# Designing a minibinder against a MazF family transcriptional regulator

A methionine stands out at this site, offering a flexible, greasy side chain beside an exposed strand edge. It belongs to our target, a MazF family transcriptional regulator, possibly just one domain of it.

Target sequence: MSIEGKHTPGPWGIMAVAVNAEMMPVAIIGQLDRPEGLAGITDAFAVCMVPLHGDEGRPNVSMICAAPVMFGSLKMLRRSGGLSDAMNDHIDAVLALAVAGVNEGEHI

Starting binder, 76 residues: SLENLPGYTVYNRKEAKKVVEILEAFPKIKSIPELTAFVREKLKEASEKKQRVAVQMAIKQWLDFLERERRRRGGR

The two are predicted to dock like this:
């Protein structure tokens, strides 16, 4: 089974932090291993902005940054050949959900 | 570009971790001696010029916020 996402490749991480006058920080998340170049090139590889305030801020960033690794790990497990049919079906559904814009997967 | 976010001061990847540490720690400081020690420690840790500038900007941003809040509350 080969399911390929067209999302920004990982690893993802904090590319920058932006802070407003009310001291409300947001993390700007994107691909970490891109060359720092002219202004604007870095913006083209940003994925999202995540509020950092509150107890959930840093955990949300961690979860979002882990998404490419989790996607790759699920693909590796699916290819292993050692899982039950039910687990393989579940992984296929999760992977399809992750790439819904490419393959119209059903909701889990 | 990232530098063009109206209403935001943007800290790049190399500086972001230090800035977040400052933003999380600064509100917990309760005295002038603690503030002085904190500022000295963070500036000492920032051996590169760009890091020192980012640390100074983050501290100034927080102090400016405190002054705005003091004026807002004191103007009632």
């Amino acid at each position: 089974m080969s399911i390929e996402g067209k999302h920004t490749p990982g690893p993802w991480g904090i590319m920058a932090v932006a802070v407003n006058a009310e001291m409300m920080p947001v993390a700007i998340i994107g691909q970490l291993d891109r060359p720092e170049g002219l202004a604007g090139i870095t913006d083209a590889f940003a994925v999202c902005m995540v509020p950092l305030h509150g107890d959930e801020g840093r955990p949300n960033v961690s979860m979002i940054c882990a998404a490419p690794v989790m996607f790759g790990s699920l693909k590796m497990l699916r290819r292993s050949g050692g899982l039950s049919d039910a687990m393989n079906d579940h992984i296929d559904a999760v992977l399809a959900l992750a790439v819904a814009g490419v393959n119209e997967g059903e909701h889990i | 570009s990232l530098e063009n976010l109206p209403g935001y001061t943007v800290y790049n990847r190399k500086e972001a971790k230090k800035v977040v540490e400052i933003l999380e720690a600064f509100p917990k400081i309760k005295s002038i001696p603690e503030l002085t020690a904190f500022v000295r420690e963070k500036l000492k840790e920032a051996s590169e010029k760009k890091q020192r500038v980012a640390v100074q900007m983050a501290i100034k941003q927080w102090l400016d916020f405190l002054e705005r809040e003091r004026r807002r509350r004191g103007g009632r």

Nobody has measured binding here; every structure and effect is a computed prediction.

The binder's short strand pairs with target Met15, Val17 and Val19, while its third helix covers that prominent methionine, target Met23. Each candidate makes substitutions in the current lead, initially the starting binder, and is judged against it.

## The N-terminal loop

Problem: Binder Leu2 touches target Ile28 and Asp43, while binder Val19 has no steady contact. What would you expect L2F/V19I to do to binding?

Solution: Probably nothing. Binder Phe2 meets target Ile28, Thr42 and Ala46, and binder Ile19 reaches target Val17, but the hydrogen bond from position 2 to target Asp43 disappears. Gains and losses may cancel.

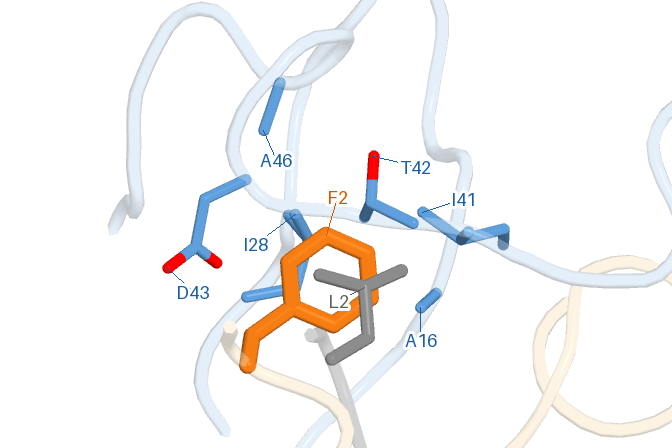
L2F near target Ile28, Thr42 and Asp43, with the old side chain gray, the new one orange and target residues blue. The close-ups each come from a single predicted structure, whose polar contacts are dashed; the discussion ignores those that don't recur across predictions.

Problem: Binder Leu2 still rests on target Ile28 and Asp43, and binder Gln56 lacks a steady partner. Is binding enhanced by L2F/Q56K?

Solution: Yes, the prediction is enhanced binding, and this becomes the current lead. Binder Phe2 lies against target Ile41 and Thr42; Lys56 finds no steady contact. The ring may suit this patch, but neither substitution is isolated.

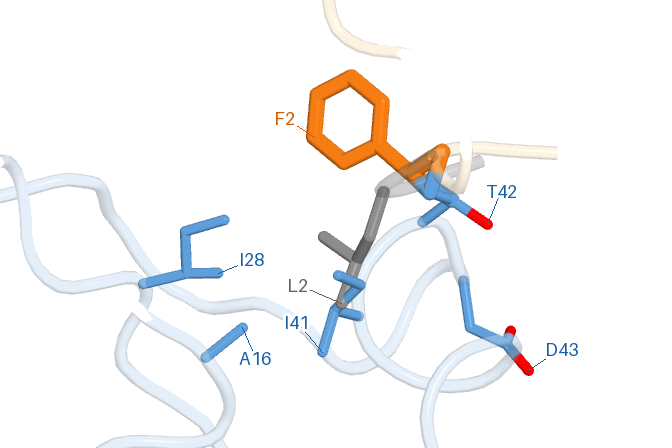
L2F beside target Ile28, Ile41 and Thr42.

## The first helix

Problem: Binder Arg13 pairs its backbone with target Met15 and touches target Leu32; binder Glu45 has no steady contact. What is the likely effect of R13E/E45D?

Solution: Likely a large gain in binding, so the current lead now carries L2F/R13E/E45D/Q56K. Binder Glu13 keeps the pairing and forms a salt bridge with target Arg34, while Asp45 stays unengaged. The pose shifts, bringing binder Leu23 onto target Leu52. Either charge matching or the new seating could contribute.

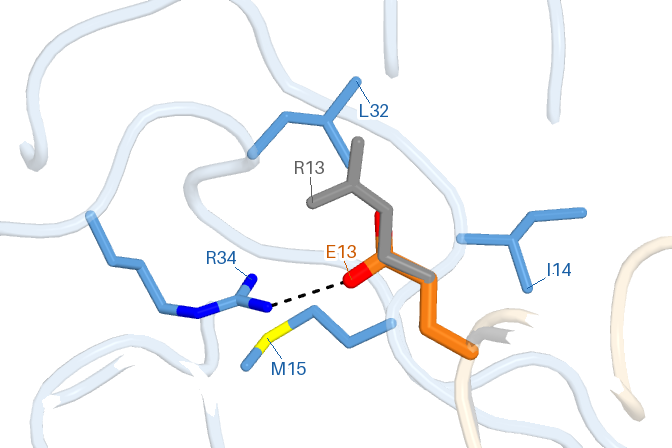
R13E with target Met15, Leu32 and Arg34.

Problem: Binder Ala16 nestles against target Ala16 and Val17, and binder Val19 grazes the latter. Does A16Q/V19T bring about stronger binding?

Solution: No, predicted binding weakens sharply. Binder Gln16 touches target Ile14 and Val17, Thr19 has no steady partner, and binder Leu23 leaves target Leu52. Added bulk or polarity may unsettle this nonpolar seam.

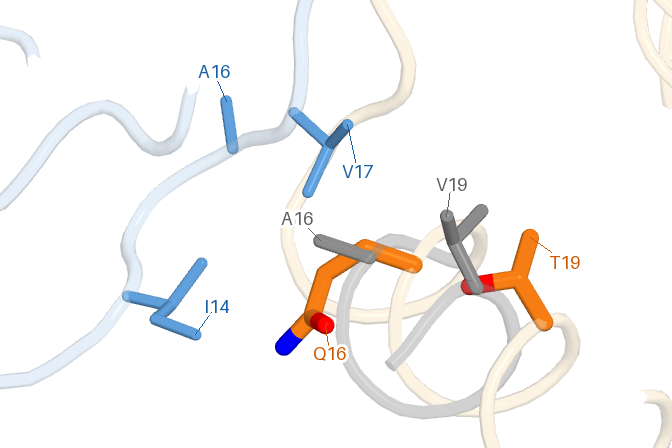
A16Q/V19T near target Ile14, Ala16 and Val17.

Problem: Binder Glu13 bridges to target Arg34, and binder Lys56 now leans on target Met23. What would you expect from E13R/K56Q?

Solution: Probably no change in binding. Binder Arg13 retains the backbone pairing and touches target Leu32, while Gln56 still meets target Met23. The salt bridge appears dispensable, so it hardly explains the earlier gain alone.

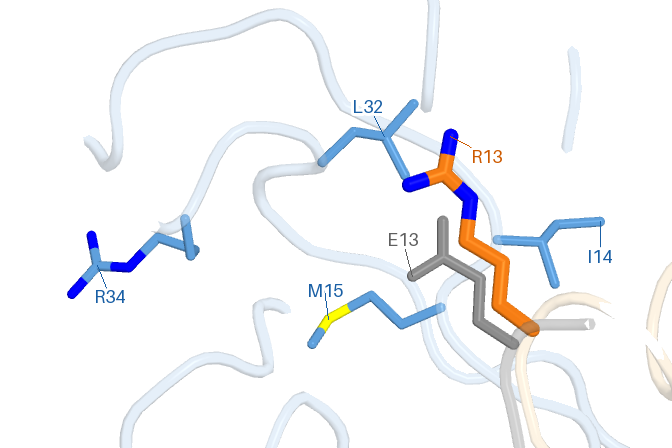
E13R with target Met15, Leu32 and Arg34.

## The helices and flanking loop

Problem: Binder Ser1 brushes target Ile41 and Asp43; binder Gln61 hydrogen-bonds to target Met23's backbone and touches Pro25. Does S1G/Q61E enhance binding?

Solution: No, computed binding is essentially unaltered. Binder Gly1 skims target Asp43, and Glu61 contacts target Pro25 and His53. The hydrogen bond goes, as does binder Glu24's salt bridge to target Arg58, suggesting neither is essential.

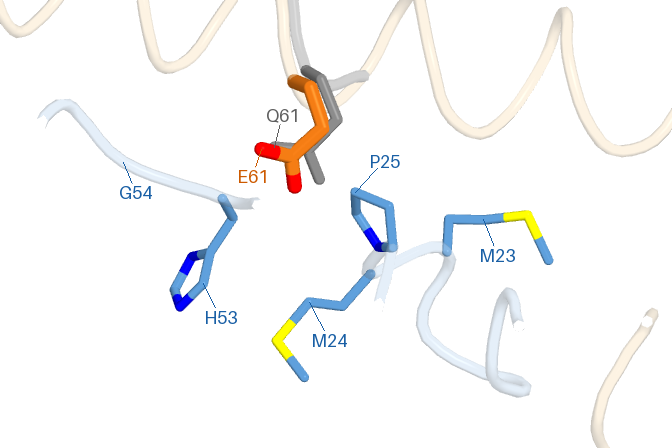
Q61E among target Met23, Pro25 and His53.

Problem: Binder Glu13 holds target Met15 and Arg34, and binder Ala16 sits on target Ala16 and Val17. What is the likely effect of E13D/A16I?

Solution: Likely a loss in binding. Binder Ile16 contacts target Ile14, Met15 and Ala16, but Asp13 loses all steady contact, including the backbone pairing. Aspartate may be too short, or branched isoleucine may pry the chains apart.

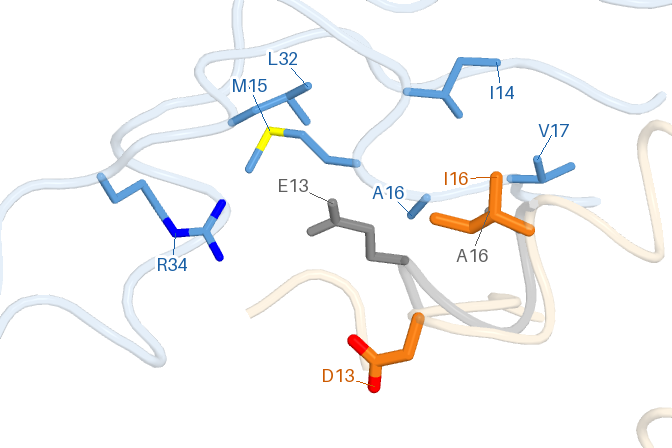
E13D/A16I near target Ile14, Met15, Ala16 and Arg34.

Problem: Binder Phe2 spans target Ile28, Ile41, Thr42, Asp43 and Ala46; binder Glu3 grazes target Ile41. Does F2L/E3D strengthen binding?

Solution: No, predicted binding matches the current lead. Binder Leu2 keeps target Ile28 and Thr42, and Asp3 skims target Gly40 and Thr42. A smaller hydrophobic group apparently suffices.

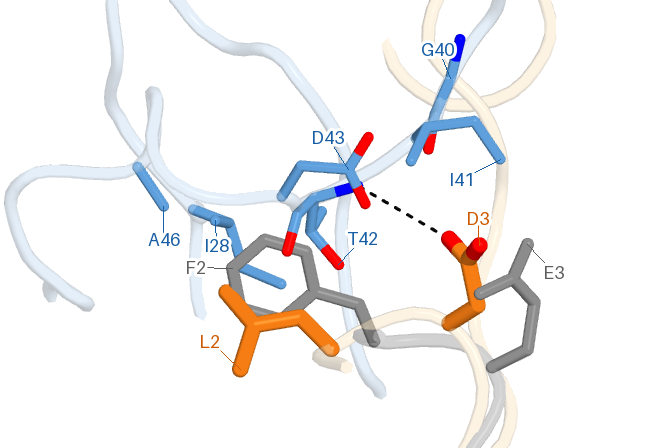
F2L/E3D beside target Ile28, Gly40 and Thr42.

Problem: Binder Thr9 pairs its backbone with target Val19, and binder Gln61 meets target Met23 and Pro25. What would you expect T9L/Q61F to do to binding?

Solution: Probably weaken it. Binder Leu9 preserves the pairing, while Phe61 contacts target Met24, Pro25 and His53. The bonds to target Met23 and Arg58 vanish, but Glu61 shed those harmlessly. Perhaps the ring crowds its neighbors, or leucine supports the strand less well than threonine.

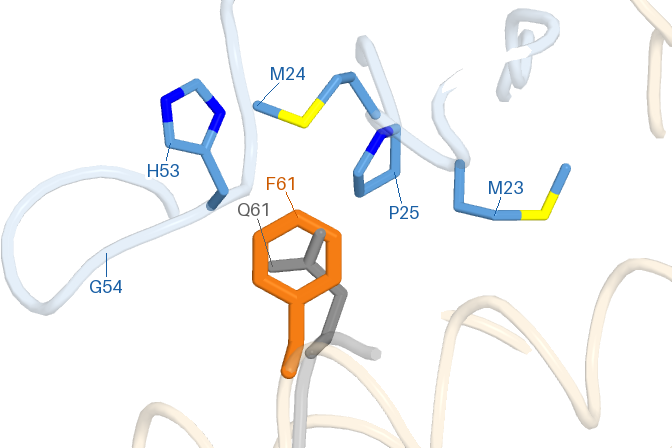
Q61F against target Met24, Pro25 and His53.

Problem: Binder Glu3 lightly touches target Ile41, and binder Ala16 fits against target Ala16 and Val17. Is binding enhanced by E3L/A16R?

Solution: No, the prediction is diminished binding. Binder Leu3 makes a backbone hydrogen bond to target Asp43, and Arg16 stretches along target Ile14 to Val17. Binder Glu13 loses both pairing and salt bridge, again suggesting that bulk at position 16 displaces it.

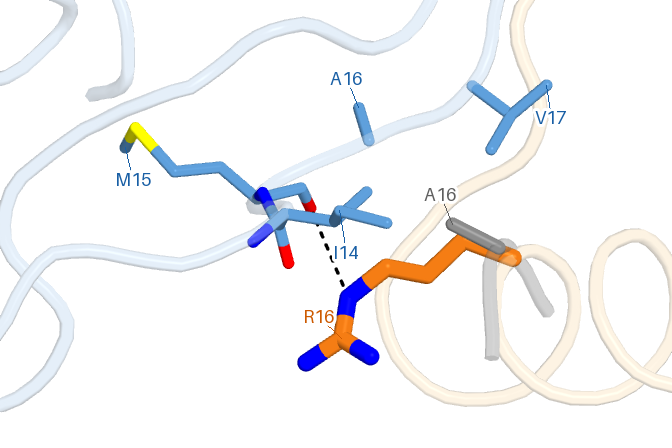
A16R along target Ile14, Met15, Ala16 and Val17.

Problem: Binder Leu23 rests on target Leu52, and binder Lys60 on target Glu22 and Met23. What is the likely effect of L23R/K60R?

Solution: Likely a large loss in binding. The complex cannot be placed reliably, so new contacts are unknown. Putting a charge into a leucine pairing seems more disruptive than exchanging two basic residues, though neither change is tested alone.

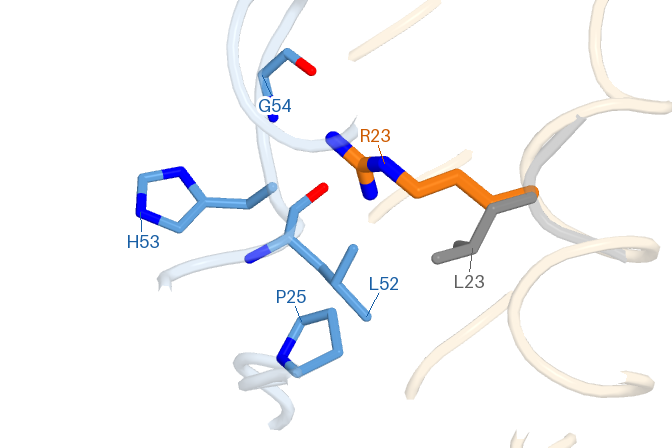
L23R laid onto the earlier design's pose, near target Pro25, Leu52 and His53.

## The loop, strand and third helix

Problem: Binder Glu3 skims target Ile41, while binder Ala16 contacts target Ala16 and Val17. Does E3W/A16G bring about stronger binding?

Solution: No, modelled binding stays level. Binder Trp3 spreads across target Ile41, Asp43, Ala46, Cys48 and Met49, while Gly16 only brushes target Val17. A small residue seems tolerated at 16, although tryptophan could be masking a cost.

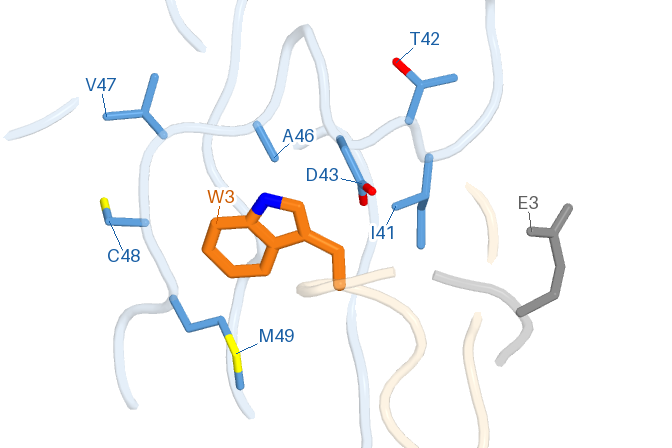
E3W near target Ile41, Ala46 and Met49, with the old binder laid onto the new pose.

Problem: Binder Phe2 covers the patch around target Ile28 and Thr42; binder Arg52 has no steady partner. What would you expect from F2L/R52K?

Solution: Probably no change in binding. Binder Leu2 retains only target Ile28, and Lys52 remains unengaged. Once more, the ring's wider reach looks optional.

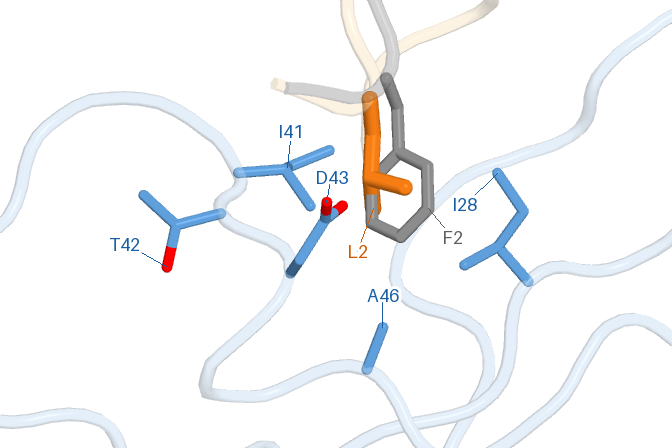
F2L near target Ile28, Ile41 and Thr42.

Problem: Binder Val10 grazes target Ala16, Val17 and Ala18; binder Tyr11 pairs with target Val17 and touches Val19. Does V10F/Y11F enhance binding?

Solution: No, predicted binding is essentially unaltered. Binder Phe10 reaches target Ala16 and Ile28 without evident benefit. Phe11 keeps the tyrosine's contacts, suggesting the hydroxyl is unnecessary.

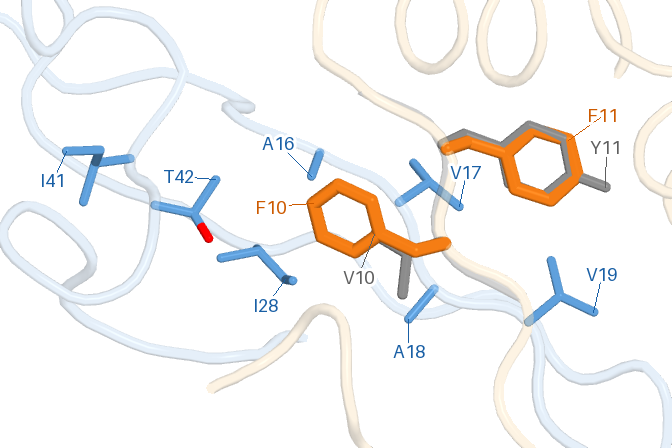
V10F/Y11F along target Ala16, Val17, Val19 and Ile28.

Problem: Binder Arg52 makes no steady contact, and binder Lys56 lies against target Met23. What is the likely effect of R52K/K56Q?

Solution: Likely no real change in binding. Binder Lys52 stays free, and Gln56 still touches target Met23. That contact presumably relies on side-chain carbons more than charge.

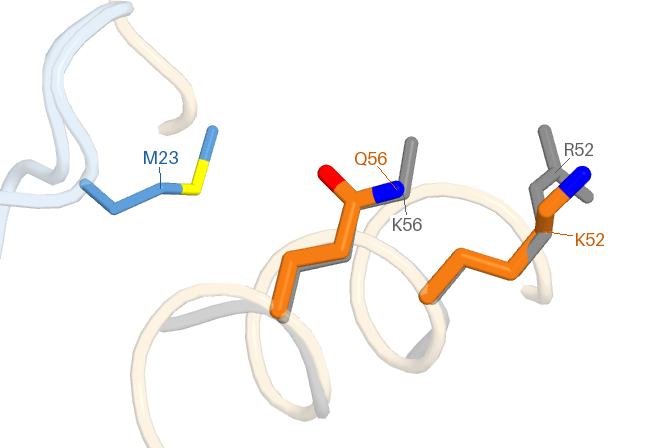
R52K/K56Q with target Met23.

Problem: Binder Phe2 covers target Ile28 and its neighbors; binder Lys60 meets target Glu22 and Met23. Does F2H/K60F strengthen binding?

Solution: No, computed binding matches the current lead. Binder His2 trades packing for a backbone hydrogen bond to target Asp43, and Phe60 keeps target Met23. Both positions appear forgiving.

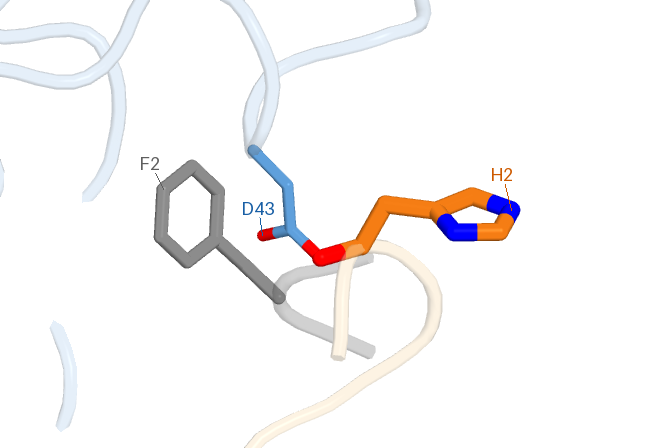
F2H beside target Asp43, with the old binder laid onto the new pose.

## What this target wants

The best design carries L2F/R13E/E45D/Q56K. It is predicted to bind far better than the start, with a confidently modelled interface.

Final sequence: SFENLPGYTVYNEKEAKKVVEILEAFPKIKSIPELTAFVREKLKDASEKKQRVAVKMAIKQWLDFLERERRRRGGR

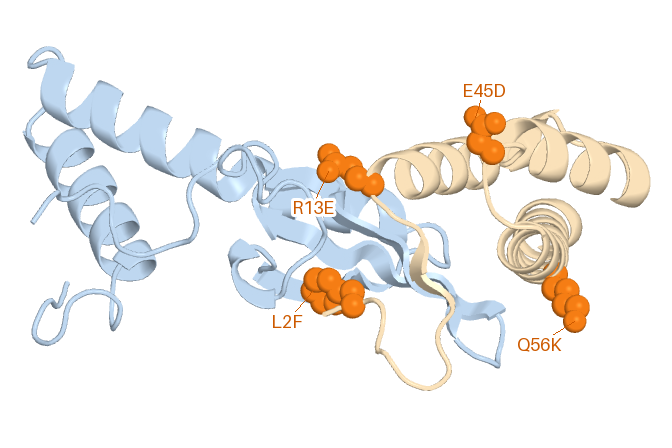
The whole final complex, with the target pale blue, the binder pale orange and side chains differing from the start as orange spheres.

The predictions favor intact backbone pairing from binder positions 9, 11 and 13 to target Val19, Val17 and Met15. Keep threonine at 9, an aromatic ring at 11, and glutamate or arginine at 13. Position 16 appears to need a small residue, and 23 a hydrophobic one facing target Leu52.

On the third helix, binder Val53 and Met57 supply nonpolar packing against target Val19, and Arg68 bridges to target Asp55, though none is varied. Glutamine or glutamate suits binder position 61, while 2, 3, 56 and 60 accept varied chemistry.

The predictions argue against bulk at binder position 16, charge at 23 and possibly a ring at 61, although each arrives with a second substitution. Extra contacts alone bring no dependable gain, and preserving how the strand and helices sit appears to matter more.